Mutating a minibinder against an HDOD domain-containing protein

The target was an HDOD domain-containing protein from Amylibacter, possibly represented by a single domain. Its site was a largely helical surface on which leucines and aromatic residues lay among charged side chains.

Target sequence: MSEMPAIKPEILTELQREMGLQNCQDVVERAVLELSDRLWNLENQLKKHNLPEVQRIANSLIAISQQIGLTEFASVAQSLANSISHADQTTVRAIAARLLRVGEVSLFYALRFHDDFG

Starting binder, 94 residues: SAIRELRRILQDLLAATNSDEFHAAFRAFLEFRRRGREERRRNPELREIIASVFELMKLQWRFFRRFDEDEDEEDEEEREELLEKLERVKERFQ

Predicted complex (target, then binder):
Amino acid sequence: MSEMPAIKPEILTELQREMGLQNCQDVVERAVLELSDRLWNLENQLKKHNLPEVQRIANSLIAISQQIGLTEFASVAQSLANSISHADQTTVRAIAARLLRVGEVSLFYALRFHDDFG
Amino acid sequence: SAIRELRRILQDLLAATNSDEFHAAFRAFLEFRRRGREERRRNPELREIIASVFELMKLQWRFFRRFDEDEDEEDEEEREELLEKLERVKERFQ
């Protein structure tokens, strides 16, 4: 079975219907920029073993991701945040690694969702 | 001009040697793309260049943003293969 991230394209389609193509593109690209910045910071905090900050950042990813339909990315972020309190460091790092892999697929998908419209 | 700014960002992407340098260039590219959406719509050549830069950035993301920087020895071969692919793609921009 493929491990393709679950993305709900209908959320992006509904956003475009509600606010128009240009506003939707702006919302998506700003959300992706914010997610990318937070992932970079999360990565750095994990290297520093600052698990409380990793948890805070992971929690902050959930709502932004859901807003633009990146449901698998949001789910993995939730798993990471949940793991901080009880899982060993190897498990936390494995979930974080998965977050970055799903992030690659999800964020680049979102950035290119409207390519046909320009 | 938009082409000059894109070339500068591309130079930063091509020169990046670590995750922090990549992130800075990636961030600059996203801001550039967001600001230039209207110009991109009117300019097919600019759109094609941007699409090619996306291909480069996906490879760089995989290369630079691995949490396990001290990955096992078996992953070293995969890392070297990815680096070779990345270098081949970078040559397309020379």

All structures and binding changes were computed predictions, not measurements. Every mutation was made in the binder, and each mutant was built on and compared with the baseline, the best design so far.

The first mutant was M57L+R65E+R66K. M57, in helix 3, packed on target F108, while both loop arginines grazed target E43. The predicted complex was about as stable as the baseline. L57 kept its packing and E65 paired with target R101, but K66 found no steady partner.

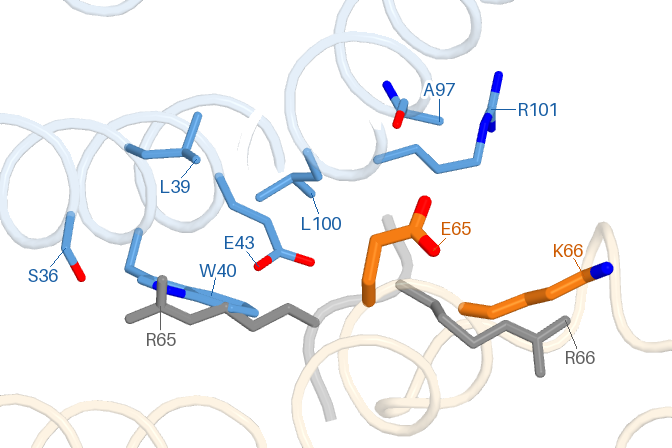
R65E and R66K near target E43, L100 and R101, with old side chains gray, new ones orange and target residues blue. Here and below, any dashes link polar atoms that lie close in one sampled model; only those that persist from model to model count as bonds in the text.

In R27K+R37W+K58L, the helix 2 arginines had formed salt bridges, R27 with target D37 and R37 with target E29, while K58 in helix 3 had packed on target E104 and F108. Predicted affinity decreased. K27 and L58 kept those contacts, but W37 reached toward target L21 and Q22, and the pose shifted. Trading a salt bridge for a bulky ring may have been responsible.

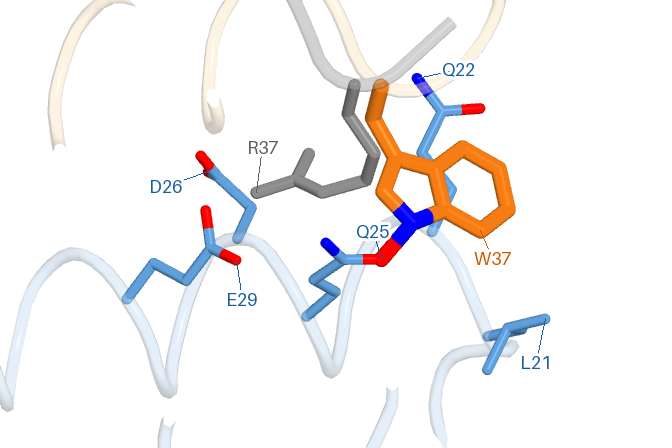
R37W beside target L21, Q22, Q25 and E29.

K58Q alone replaced the lysine lying against target E104 and F108. The computed effect on binding was favorable, and this mutant became the baseline. Glutamine kept the packing and added a hydrogen bond to target E104. Its amide probably suited a position where an acid adjoined an aromatic ring.

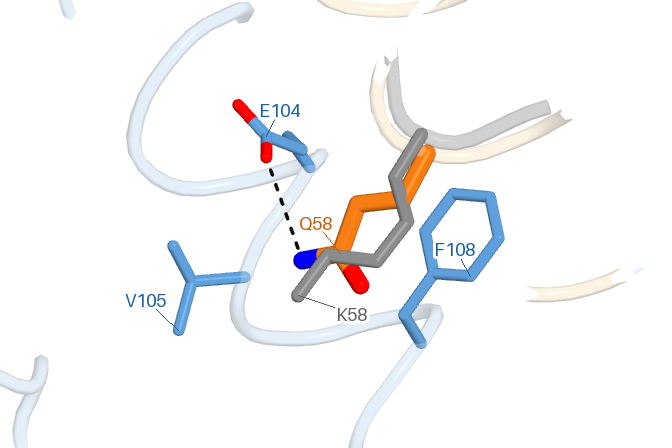
K58Q with target E104, V105 and F108.

D20N+E38D+Q58Y changed that glutamine along with two helix 2 residues: D20, hydrogen bonded to target W40, and E38, which brushed target Q22. The modelled interaction suffered greatly. N20 preserved its bond and D38 had no steady contact, while Y58 packed without bonding to target E104. That loss was the likeliest cause, although it was not isolated.

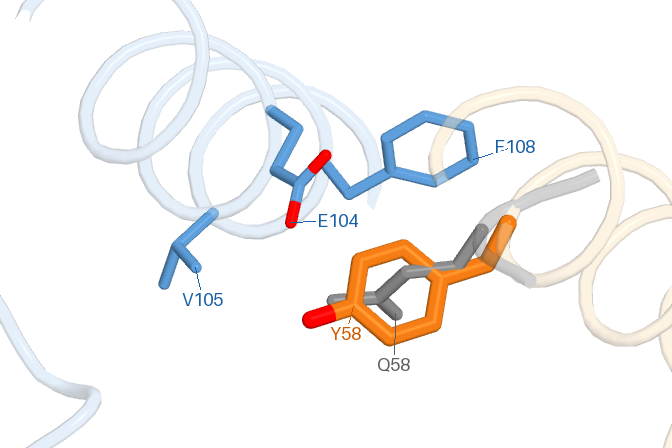
Q58Y with target E104, V105 and F108.

Next came F26Y+R41E+W61Y. F26 in helix 2 rested on target S36 and F108, and R41 lay at the margin. W61 in helix 3 covered target L39, E104, L107 and F108 and bonded to the backbone of target L100. In silico, the changes made little difference. Y26 gained a hydrogen bond to target S36, perhaps offsetting the smaller reach of Y61, which retained only target E104 and F108.

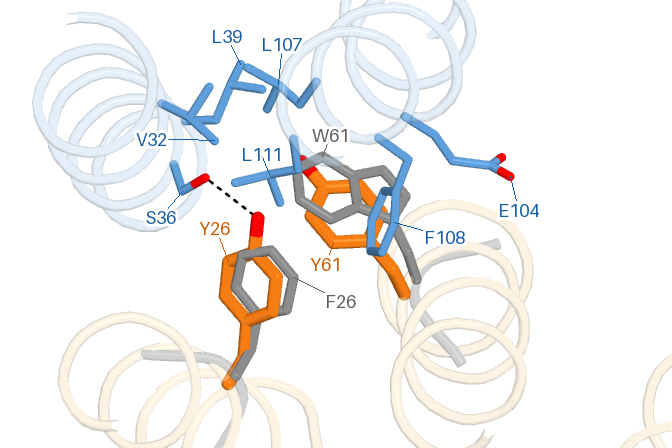
W61Y and F26Y among target S36, L39, E104, L107 and F108.

A51K lengthened a helix 3 residue that had scarcely reached target R112. Predicted stability matched the baseline. K51 formed a salt bridge with target D116, but binder R33 lost its bridge to target D115, so one ion pair may simply have replaced another.

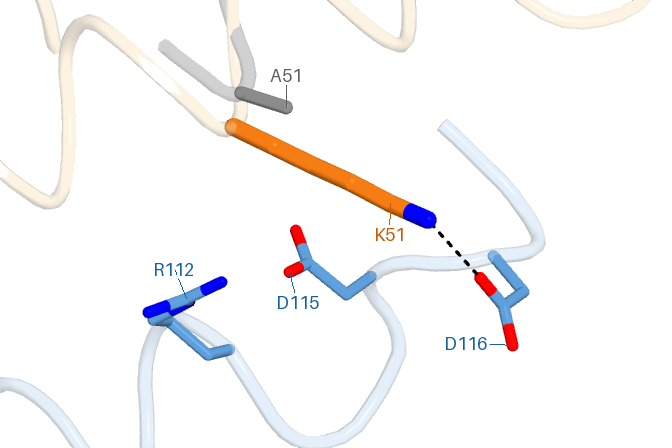
A51K near target R112, D115 and D116.

R41E+R65K+D70N altered the marginal R41, the helix 4 residue D70 that leaned on target R93, and R65, which now paired with target E43 and bonded to the backbone of target S36. Computed affinity was maintained. K65 kept the salt bridge, while N70 lost contact, suggesting that position 70 contributed little.

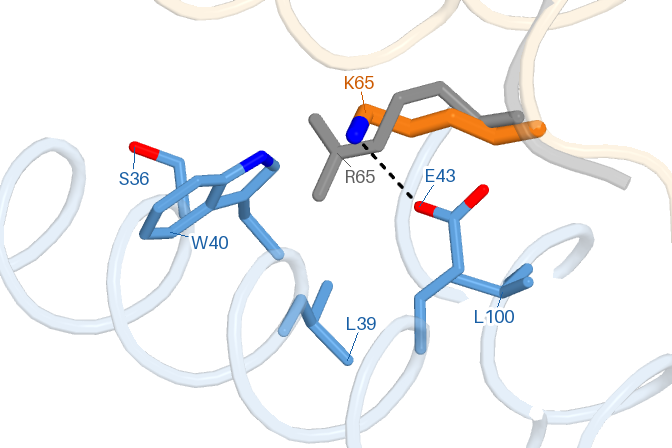
R65K near target S36, W40, E43 and L100.

Q58N+R65Y+D70Y replaced the residues meeting target E104, E43 and R93, respectively. The predicted effect was neutral. The shorter amide of N58 still bonded to target E104, Y65 packed on target E43 and L100, and Y70 hardly engaged. A charge at position 65 appeared dispensable.

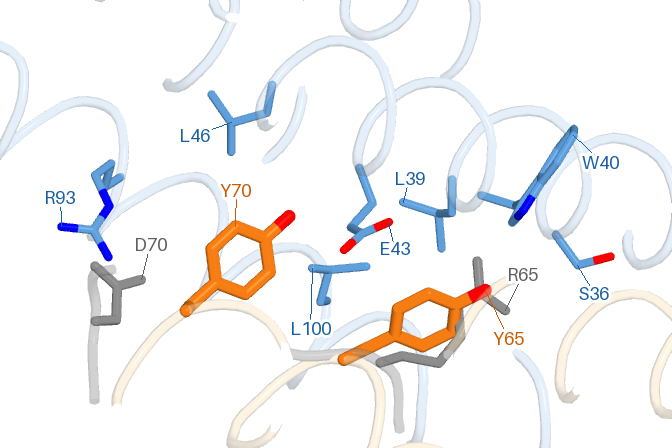
R65Y and D70Y near target E43, R93 and L100.

F26Y+L30F+R34E lay entirely in helix 2. F26 had packed on target S36 and F108, L30 on target L33 and L111, and R34 had skirted target R30. The modelled interaction suffered. E34 paired with target R30 and F30 added target V32, but Y26 lost target F108 and binder D20 lost its bond to target W40. Because F26Y had been tolerated earlier, crowding by F30 was a plausible, unproven explanation.

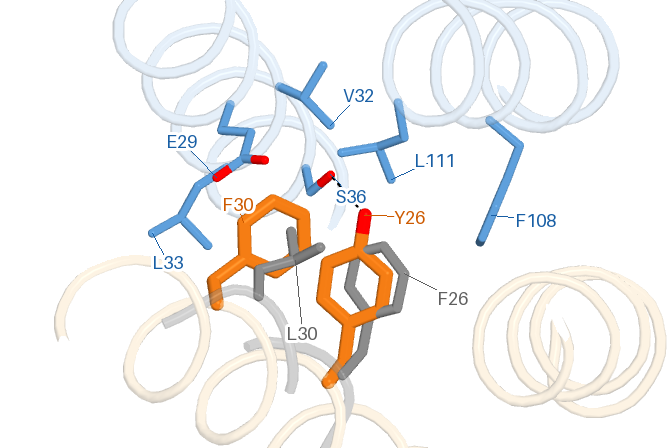
L30F and F26Y among target V32, L33, S36, F108 and L111.

F26Y+E69Q+D70E combined the same replacement beside target S36 with changes to loop residue E69 and its neighbor D70, both in contact with target R93. The calculation put it level with the baseline. Y26 bonded to target S36 and kept target F108, while the salt bridge from position 69 disappeared at no evident cost.

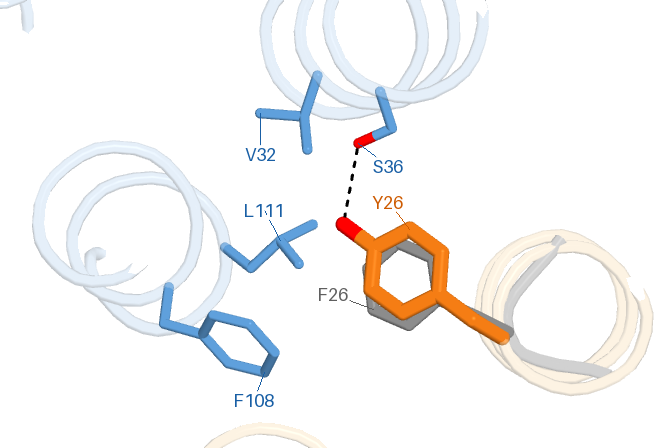
F26Y with target V32, S36, F108 and L111.

F67L shrank a loop residue nestled against target E43, L46, A96, A97 and L100. The modelled complex appeared as stable as before. Leucine retained all these partners except target E43, so this hydrophobic patch apparently did not require a ring.

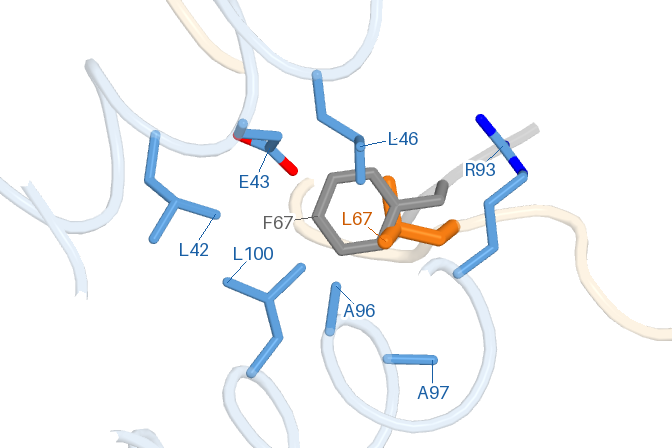
F67L against target E43, L46, A96, A97 and L100.

R34K+R37Y+R62M replaced R34 near target R30, R37 paired with target E29, and R62 in helix 3 paired with target E104. Predicted affinity fell sharply. Y37 and M62 packed without salt bridges, and K34 sat near the like charge of target R30. Removing positive partners from both glutamates probably contributed, though the individual effects could not be separated.

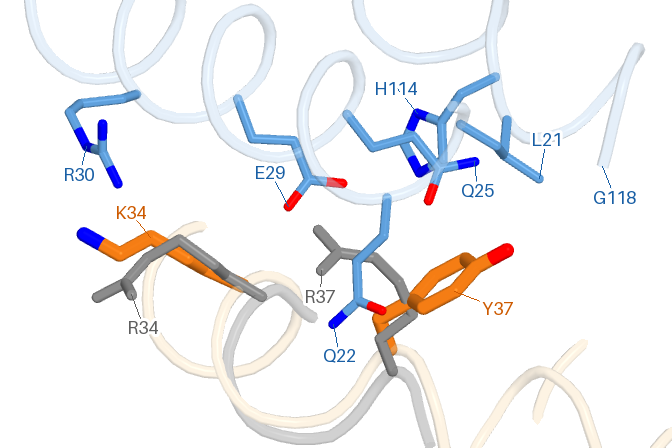
R37Y and R34K near target Q25, E29 and R30.

In E31L+E69D+D70Y, helix 2 residue E31 had rested on target L33, and the other two on target R93. The computed effect was neutral. L31 only grazed target L33, and D69 and Y70 had no lasting partners, suggesting that these contacts were peripheral.

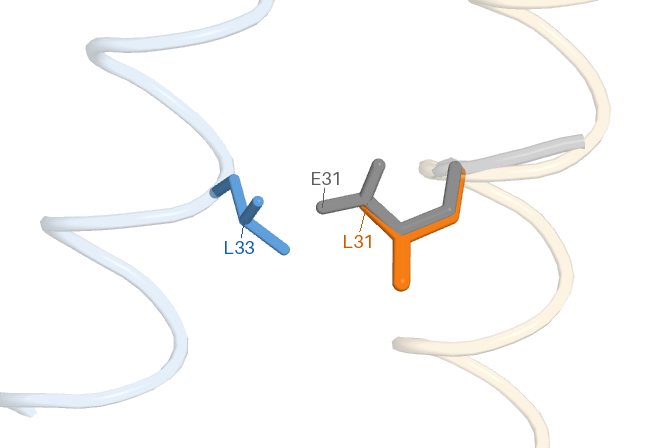
E31L beside target L33.

E69I alone replaced the glutamate paired with target R93. The predicted interaction was essentially unaffected. I69 packed on target L46, A97 and L100, but binder F67 lost target A96 and binder R65 lost contacts too. The loop seemed to redistribute its packing without improving it.

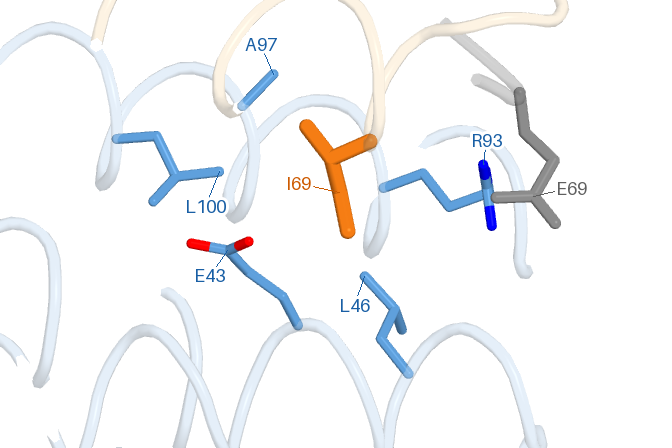
E69I near target L46, R93, A97 and L100, with the old binder laid onto the new pose.

Q58E turned the amide bonded to target E104 into an acid of similar shape. In silico, binding weakened. E58 gained a salt bridge to target R112 but lost the hydrogen bond and brought negative charge close to target E104. In this setting, those penalties presumably outweighed the new pair.

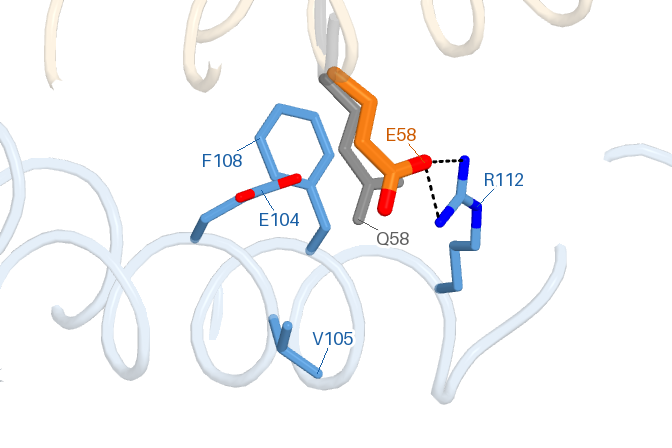
Q58E with target E104, F108 and R112.

R37Q+R40Q+E69Y removed the salt bridges from R37 to target E29 and from E69 to target R93, plus the faint contact of helix 2 residue R40 with target G118. Predicted stability stayed about the same. Q37 packed on target Q25, binder R41 took over the hydrogen bond to it, and Y69 lay on target E43 and K47. The earlier losses involving position 37 may therefore have reflected aromatic bulk or accompanying mutations more than charge.

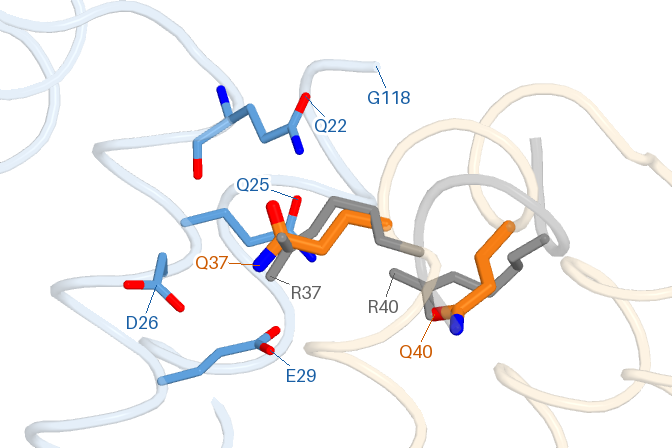
R37Q and R40Q near target Q25, E29 and G118.

E31M again changed the residue resting on target L33. Computed affinity held steady. Methionine made no stable contact, so, like leucine, it seemed poorly placed to exploit that hydrophobic neighbor.

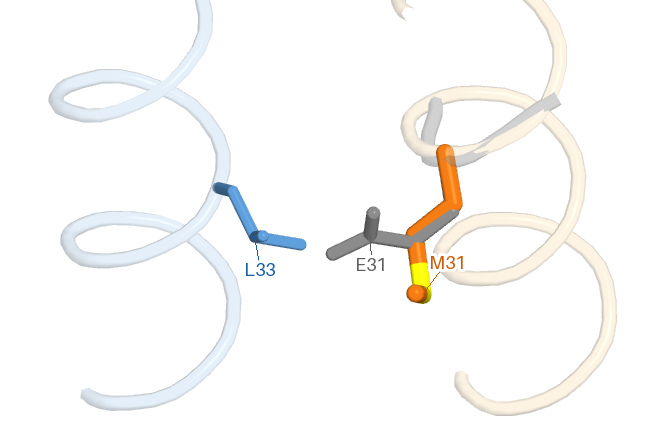
E31M beside target L33.

A51I+F54T+M57A reshaped helix 3, where A51 grazed target R112, F54 packed on target F108, L111 and R112, and M57 met target F108. The predicted effect was favorable, and the mutant became the baseline. T54 and A57 still touched target F108, while I51 only brushed target D115. In helix 2, binder L30 gained target V32 and binder R33 packed on target L111. Smaller side chains may have let the binder settle more closely, but no mutation could be credited alone.

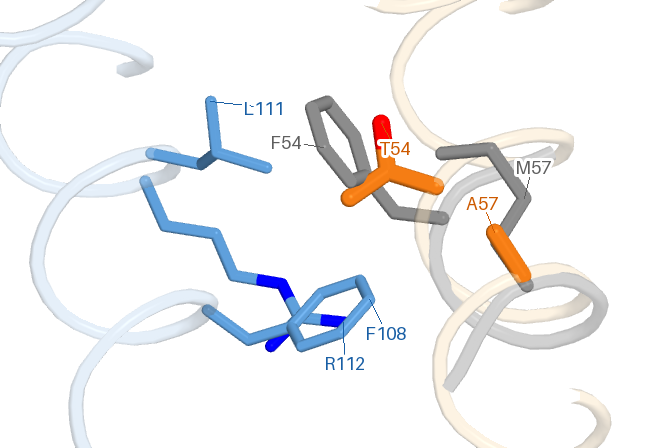
F54T and M57A against target F108, L111 and R112.

In R34N+Q58E+R62K, R34 had by now paired with target D26 while lying near target R30, Q58 had bonded to target E104 and R112, and R62 had paired with target E104. The modelled interaction was little changed. K62 kept its salt bridge, and E58 again paired with target R112 while close to target E104. N34 shed both its salt bridge and its like-charge contact. That relief, or the reshaped helix 3, may have masked the earlier cost of Q58E.

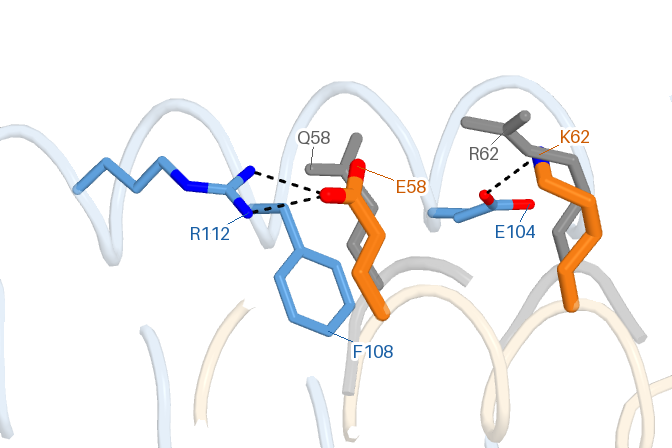
Q58E and R62K with target E104, F108 and R112.

The best design overall carried A51I+F54T+M57A+K58Q, and its confidently modelled interface was predicted to bind better than the starting one.

Final binder: SAIRELRRILQDLLAATNSDEFHAAFRAFLEFRRRGREERRRNPELREIIISVTELAQLQWRFFRRFDEDEDEEDEEEREELLEKLERVKERFQ

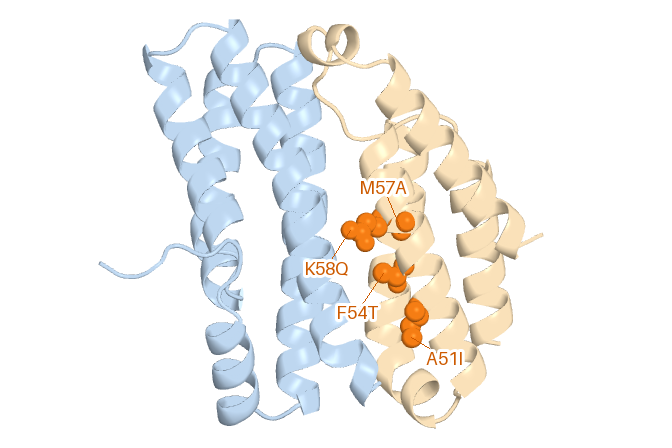
The final complex, with the target pale blue, the binder pale orange and side chains differing from the start as orange spheres.

The predictions favored a hydrophobic center, with binder F26, L30 and W61 covering the target surface around L33, L39, F108 and L111, and phenylalanine or leucine at binder position 67 against target L46 and L100. Beside target F108, they favored small residues at binder positions 54 and 57, tested together with I51. Position 58 gave the clearest preference, for a neutral amide able to bond to target E104.

Around this center, the favored design set binder R27, R33, R37 and R62 against the target's acids, although glutamine was tolerated at 37 and lysine at 62. Binder positions 31, 65, 69 and 70 accepted varied chemistry without predicted gain. The predictions argued for caution with an acid at 58 and, on the less direct evidence of combined mutations, against aromatic rings at 30, 37 and 58.